Biochemist: How does a helical minibinder cover the exposed hydrophobic side chains of a β-sheet while accommodating the charges around them? That is the problem at this site on a DUF1934 domain-containing protein from Streptococcus.

The target sequence is MKIEITNEISSDGQLEKIKEVRDCQVYEKGDFSYLLYYNDENEKVIIKSNQSQMMMTRFSKPKTIMTFIAGQPQSFVIPTPLGLQQFQIDTHDYDFNLDDRTITLNYCLLQADGKETFATYRLEIKWYSDEQ

The starting binder is SMTIPERISRQAIINVIIELSLTLYVMGEVLTDDMIENLISALESQAAKMLPKGRRVVEELVDELREKIRTGEGSLPEMFNKYMAKLMAVLNE

Predicted starting complex, target first:
């Protein structure tokens, strides 16, 4: 299986796009799909998703968790040389389509108090067999 | 005891450290040349608010980023970690 991750950044009407393609493992349990792959840092990444939410866990040191729930801001914490920094992930336009094997969403990163936007992103995830 | 220019410079340094950290965690280590150019613009905007010592550190980072665009060589994680450490040293003076 392959996973294709497209991340689009929108700032002041300018659009930039990054695409990654990796080998992945896919399995279904309950109403969740689990995508497992290794990034360019050779860190494990697990994407757990269903019709209502997506959780991306990067097994860095320390572990990073981004949770995306439409209409419900979620806390996001990163380590920095200044210590842990907290942001909010504000997600909208979340779509999970198991038949098409796609996840799409728009989100913003906000300061912890929700008052200032750092950036706006669009995320598209596809997974597919590369067998012939 | 900190002057207004010192407070502005310190906040600009903090903003750069946060932006570099977010870039690594959200976008990963792979950026297009266009994304690196946008990062350079953001860094230069913050550097303009800094006192000379912090500004010189960010200018060195911008030079390394431009060299990466030109050659395609260099590690963004190593570069960002190096310059974040230098900026922390400026904050701790």
């Amino acid at each position: 299986m392959k996973i294709e991750i497209t991340n689009e950044i929108s700032s002041d009407g300018q659009l930039e796009k990054i695409k990654e393609v990796r080998d992945c493992q896919v399995y279904e349990k309950g109403d969740f799909s689990y995508l497992l792959y290794y990034n360019d840092e050779n860190e494990k990444v697990i994407i757990k998703s269903n019709q209502s939410q997506m959780m991306m866990t990067r097994f860095s040191k320390p572990k990073t968790i981004m949770t995306f729930i439409a209409g419900q801001p979620q806390s996001f914490v990163i380590p920095t040389p200044l210590g842990l920094q907290q942001f909010q992930i504000d997600t909208h336009d979340y779509d999970f389509n198991l038949d098409d094997r796609t996840i799409t969403l728009n989100y913003c990163l906000l300061q912890a108090d929700g008052k200032e936007t750092f950036a706006t992103y669009r995320l598209e995830i596809k997974w597919y067999s590369d067998e012939q | 005891s900190m002057t207004i220019p010192e407070r502005i410079s310190r906040q600009a340094i903090i903003n750069v450290i946060i932006e570099l950290s977010l870039t690594l965690y959200v976008m990963g280590e792979v950026l297009t040349d266009d994304m690196i150019e946008n990062l350079i613009s953001a860094l230069e905007s913050q550097a303009a608010k800094m006192l000379p010592k912090g500004r010189r550190v960010v200018e060195e980072l911008v030079d390394e980023l431009r060299e990466k665009i030109r050659t395609g060589e260099g590690s963004l994680p190593e570069m960002f970690n190096k310059y974040m450490a230098k900026l922390m040293a400026v904050l701790n003076e």

Structural biologist: The complexes we discuss are models, and every outcome is predicted from them rather than measured. Each variant is made from, and compared with, the incumbent, the best design so far.

Biochemist: Take L31I. The binder's Leu31, in a loop, grazes target Ile18.

Structural biologist: Predicted binding is unchanged, so the start remains the incumbent. Ile31 makes no lasting contact, suggesting that the original touch matters little.

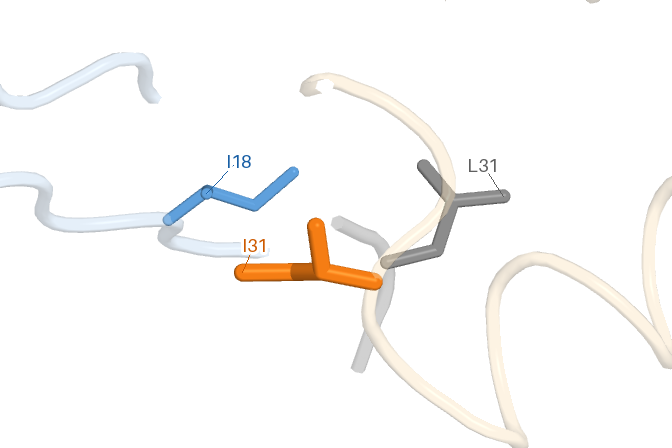
L31I beside target Ile18, with the old side chain gray, the new one orange and target residues blue. The close-ups each come from a single predicted structure, whose polar contacts are dashed; some don't hold up in repeat predictions, and the text doesn't count them.

Biochemist: Asn38, on the binder's helix 2, hydrogen-bonds to target Glu16. What about N38D?

Structural biologist: It is level by the score and is not kept. The bond disappears, while binder Tyr25 gains packing and a backbone hydrogen bond with target Arg58, which may compensate.

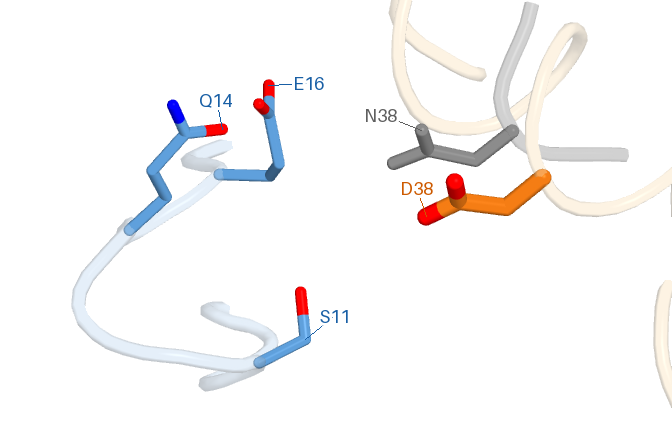
N38D with target Ser11, Gln14 and Glu16.

Biochemist: M27D changes a helix 1 methionine lying against target Ile9 and Tyr121.

Structural biologist: Predicted binding is reduced, and the binder cannot be placed reliably. A carboxylate probably pays too much to shed its water beside those largely nonpolar side chains.

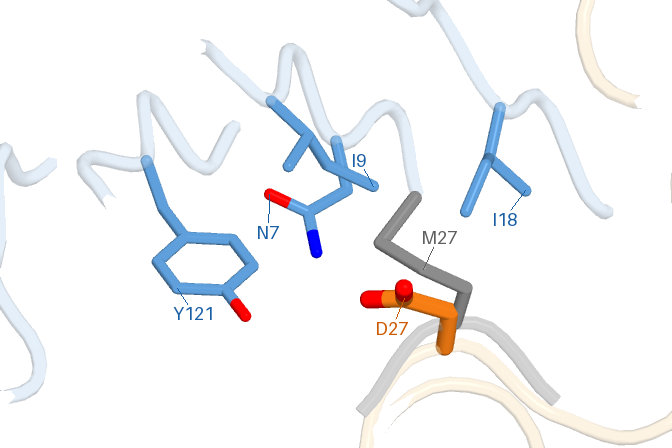
M27D with target Asn7, Ile9, Ile18 and Tyr121.

Biochemist: And S21Q, where helix 1 meets target Thr80?

Structural biologist: That underperforms in silico, leaving the docking uncertain. The helix may approach too closely here to fit glutamine.

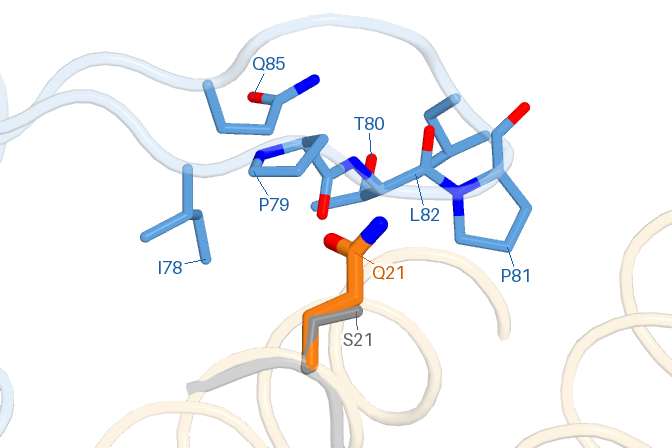
S21Q overlaid on the incumbent's pose, near target Pro79, Thr80 and Pro81.

Biochemist: V30A+T32D alters the binder's loop. Val30 brushes target Ile18 and Asp40, and Thr32 skims target Glu16, Lys17 and Ile18.

Structural biologist: The pair ties in silico, so the incumbent stays. Ala30 still brushes target Ile18, Asp32 sits near the like-charged Glu16, and binder Val26 loses target Phe76. Those apparent drawbacks have no clear net cost.

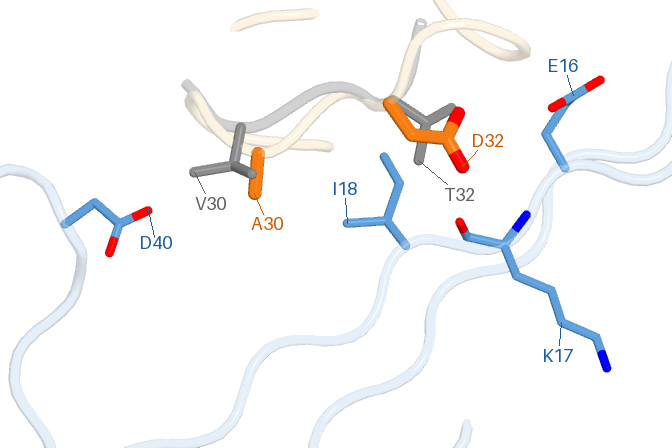
V30A+T32D with target Glu16, Lys17, Ile18 and Asp40.

Biochemist: What of S21L+L31W, replacing the serine against target Thr80 and the leucine near target Ile18?

Structural biologist: The modelled interface deteriorates, with no dependable binding arrangement. Crowding at position 21 would agree with the glutamine result, but the tryptophan could also be responsible.

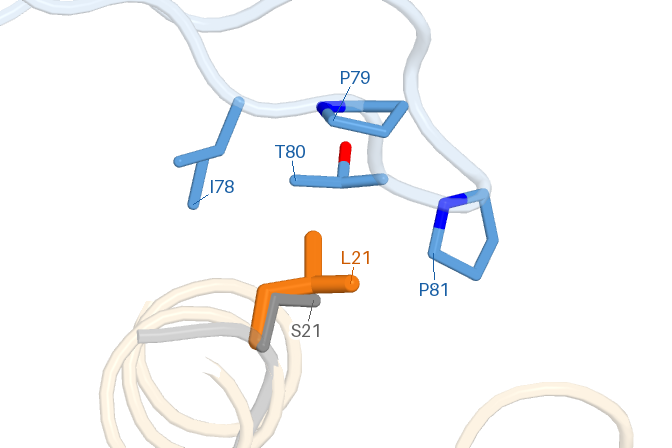
S21L overlaid on the incumbent's pose, with target Ile78 through Pro81.

Biochemist: The binder's own Ile18, on helix 1, rests on target Phe87. How does I18D fare?

Structural biologist: It is computed to be unfavorable, and no convincing complex emerges. An aromatic ring is presumably a poor partner for a negative charge.

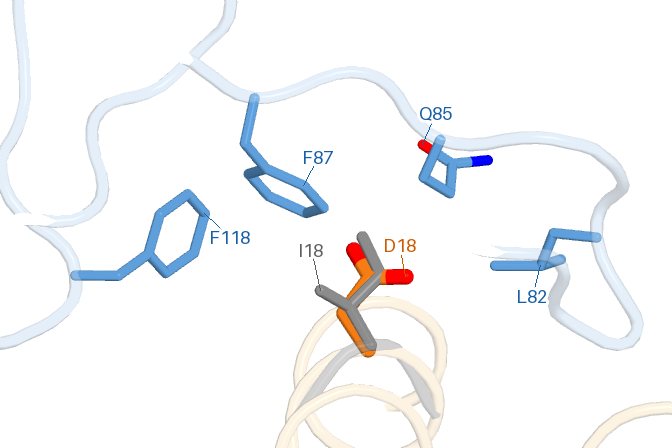
I18D overlaid on the incumbent's pose, with target Leu82, Gln85, Phe87 and Phe118.

Biochemist: Y25A removes a helix 1 ring that contacts target Thr64, Ile78 and Pro79.

Structural biologist: Predicted binding is improved, making this the incumbent. Ala25 still meets Ile78 and forms a backbone hydrogen bond with target Arg58. A methyl group may let the helix settle more comfortably against the sheet.

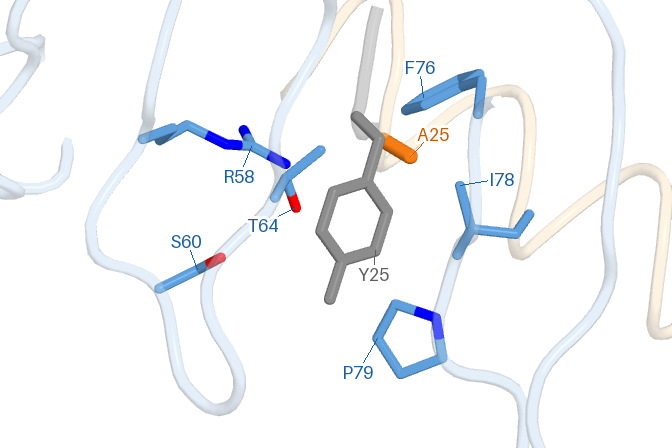
Y25A with target Arg58, Thr64, Ile78 and Pro79.

Biochemist: Now V30N+P77R. Binder Val30 currently leans on target Ile18, and Pro77, on helix 4, just reaches target Glu41.

Structural biologist: This is far superior by the score, and both mutations carry forward. Asn30 keeps its neighbor, while Arg77 forms a salt bridge with Glu41 despite lying near target Arg58. Binder Ile18 shifts from target Phe87 to Leu82, and binder Leu22 loses target Phe118. The salt bridge is a plausible cause, as is removing a helical proline, but neither mutation is tested alone.

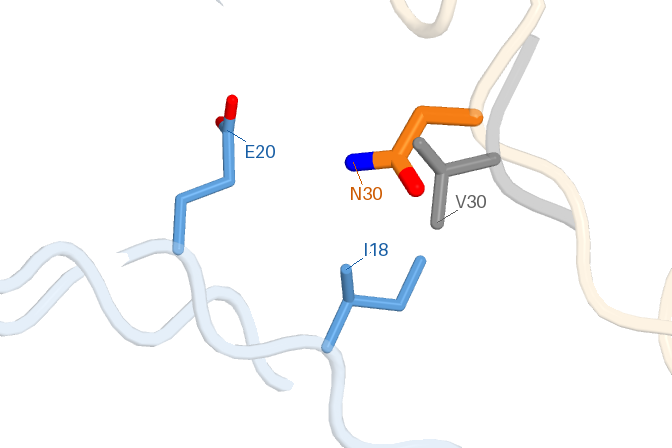
V30N with target Ile18 and Glu20.

Biochemist: Binder Ala25 touches target Ile78 and bonds to Arg58. What does A25E do?

Structural biologist: Predicted binding is sharply reduced, and the binder's placement becomes doubtful. Even with an arginine nearby, glutamate is probably too long or too costly to bury.

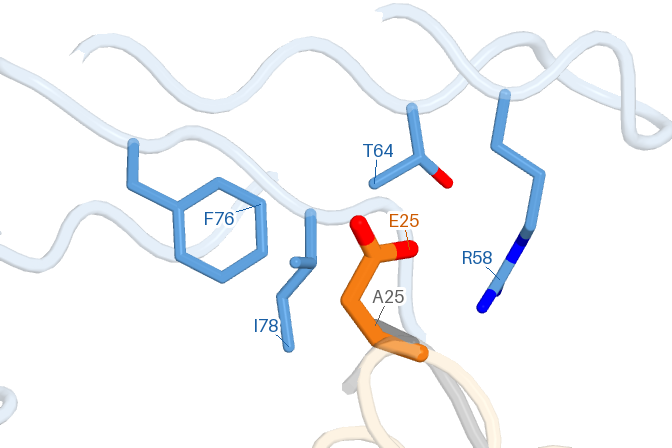
A25E overlaid on the incumbent's pose, with target Arg58, Thr64, Phe76 and Ile78.

Biochemist: Consider E19L+L22F on helix 1. Glu19 grazes target Phe118, while Leu22 nestles among target Ile78, Phe87 and Leu109.

Structural biologist: It underperforms badly in silico. Leu19 only skirts target Ala119 and Tyr121, while Phe22 reaches Met66, Phe76, Tyr107, Leu109 and Tyr121. Binder Asn15 and Ile18 gain aromatic partners, but Ile18, Ala25 and Val26 lose target Leu82, Ile78 and Tyr121, respectively. The ring may displace the helix, though the mutations' effects cannot be separated.

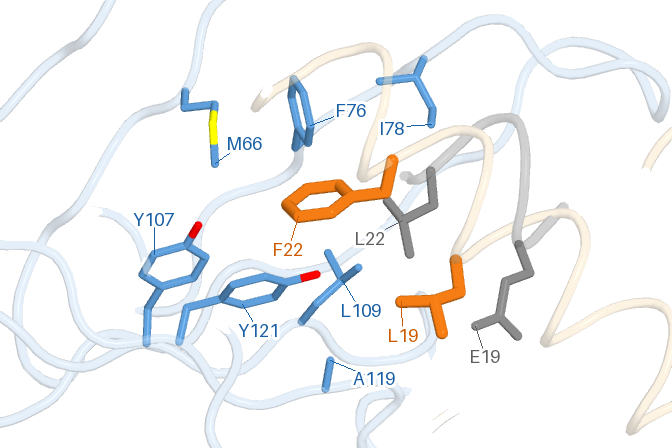
E19L+L22F with target Met66, Phe76, Ile78, Tyr107, Leu109, Ala119 and Tyr121.

Biochemist: And I14R, where helix 1 lies against target Leu82?

Structural biologist: The modelled interface improves, and Arg14 joins the incumbent. It retains the Leu82 contact, so contacts alone don't explain the gain. Perhaps this position suits a hydrocarbon stem with a water-loving tip.

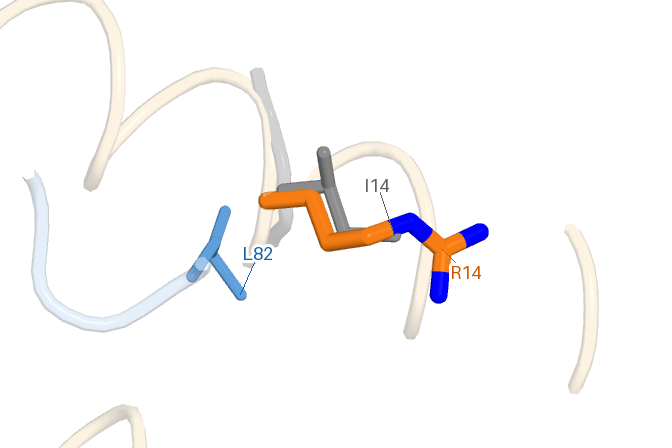
I14R beside target Leu82.

Biochemist: How about A25W, at the alanine adjoining target Arg58 and Ile78?

Structural biologist: It is computed to be strongly unfavorable. Trp25 keeps both contacts, hydrogen-bonds to target Thr64 and reaches Met66 and Phe76. However, binder Leu24 and Glu29 lose backbone hydrogen bonds with target Arg58 and Glu41, and binder Val26 leaves Phe76. Bulk here seems to gain contacts at its neighbors' expense.

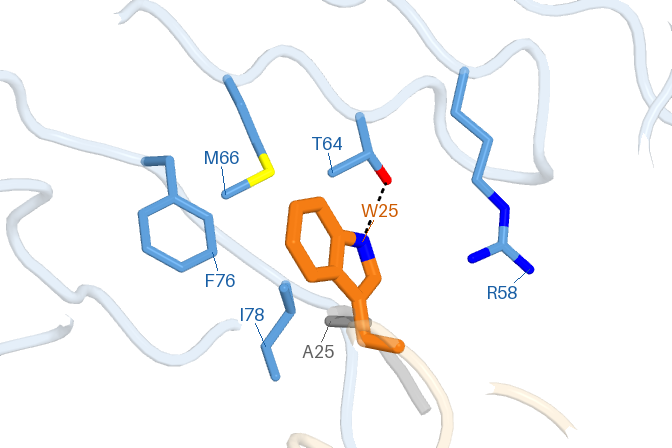
A25W with target Arg58, Thr64, Met66, Phe76 and Ile78.

Biochemist: D34G removes a helix 2 side chain that touches target Glu16.

Structural biologist: It outperforms the incumbent in silico and replaces it. Gly34 hardly reaches Glu16, and relief of repulsion between two carboxylates is the likely reason.

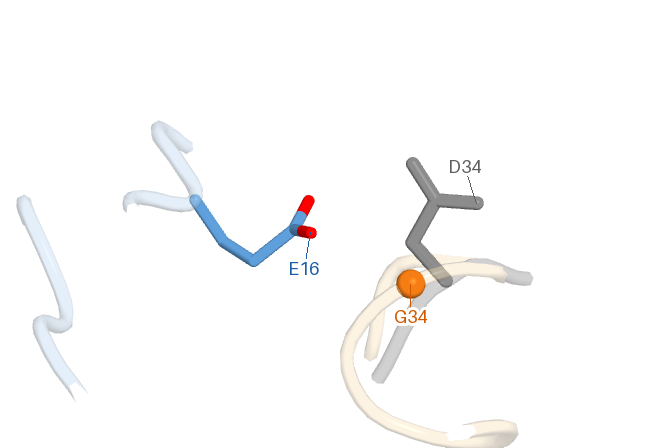
D34G beside target Glu16.

Biochemist: What about I69L, on helix 3, where isoleucine has no persistent target contact?

Structural biologist: Predicted binding is unchanged, and Ile69 stays. Leucine also makes no lasting contact, consistent with a conservative swap outside the interface.

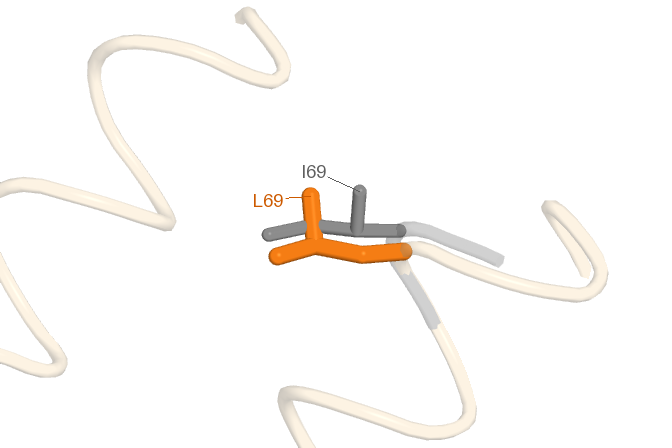
I69L, with no target residue near enough to draw.

Biochemist: R14Q replaces the arginine resting on target Leu82.

Structural biologist: It is computed to be about neutral, so Arg14 remains. Glutamine touches Leu82 too, suggesting that arginine's advantage over isoleucine does not require a charge.

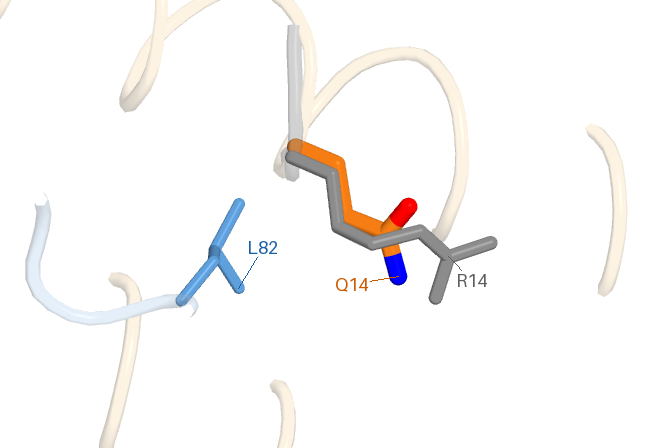
R14Q beside target Leu82.

Biochemist: Met88, on helix 4, covers target Pro81 and Leu82. What happens with M88Q?

Structural biologist: It is inferior by the score. Gln88 touches Pro81 and hydrogen-bonds to its backbone, but loses Leu82. The bond apparently cannot repay the lost hydrophobic cover.

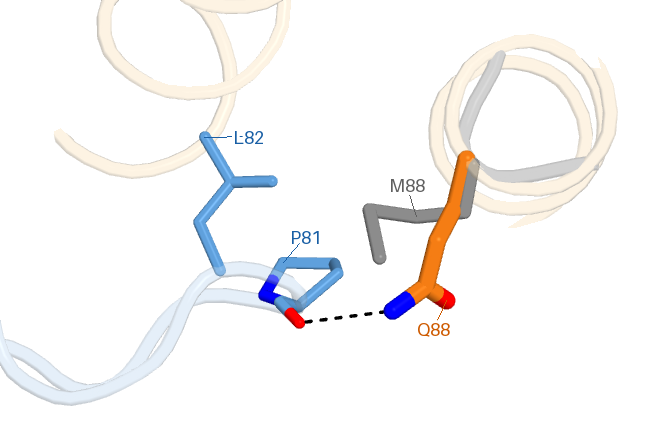
M88Q with target Pro81 and Leu82.

Biochemist: Which design comes out best overall?

Structural biologist: The one carrying I14R+Y25A+V30N+D34G+P77R. Its predicted binding is greatly improved over the start, and its interface is modelled with confidence.

Its sequence is SMTIPERISRQAIRNVIIELSLTLAVMGENLTDGMIENLISALESQAAKMLPKGRRVVEELVDELREKIRTGEGSLREMFNKYMAKLMAVLNE

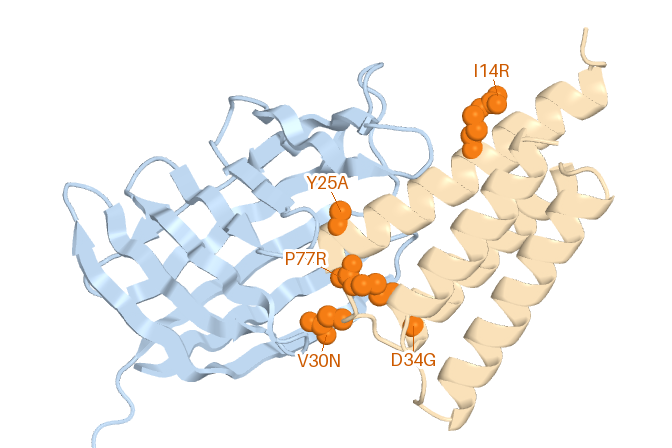
The final complex, with the target pale blue, the binder pale orange and side chains that differ from the start as orange spheres.

Biochemist: So what does this target want from a binder?

Structural biologist: The predictions favor a closely seated, largely hydrophobic helix 1. Binder Leu22 and Val26 cover the target's strands around Phe76, Ile78, Phe87, Leu109 and Tyr121, while binder Ile17, Ile18, Met84 and Met88 surround the target's Pro81 and Leu82 loop. Small residues are preferred at binder positions 21 and 25, with Leu24 and Ala25 making backbone hydrogen bonds to target Arg58.

Around that center, they favor arginine or glutamine at binder position 14, and glycine over aspartate at 34, beside target Glu16. Asn30 and Arg77 are favored together, the arginine pairing with target Glu41.

They argue against aspartate at binder positions 18 and 27, bulk at 21 and 25, a polar amide at 88 and, less certainly, an aromatic ring at 22. In these models, extra contacts are a poor bargain when they disturb the packing and backbone hydrogen bonds already in place.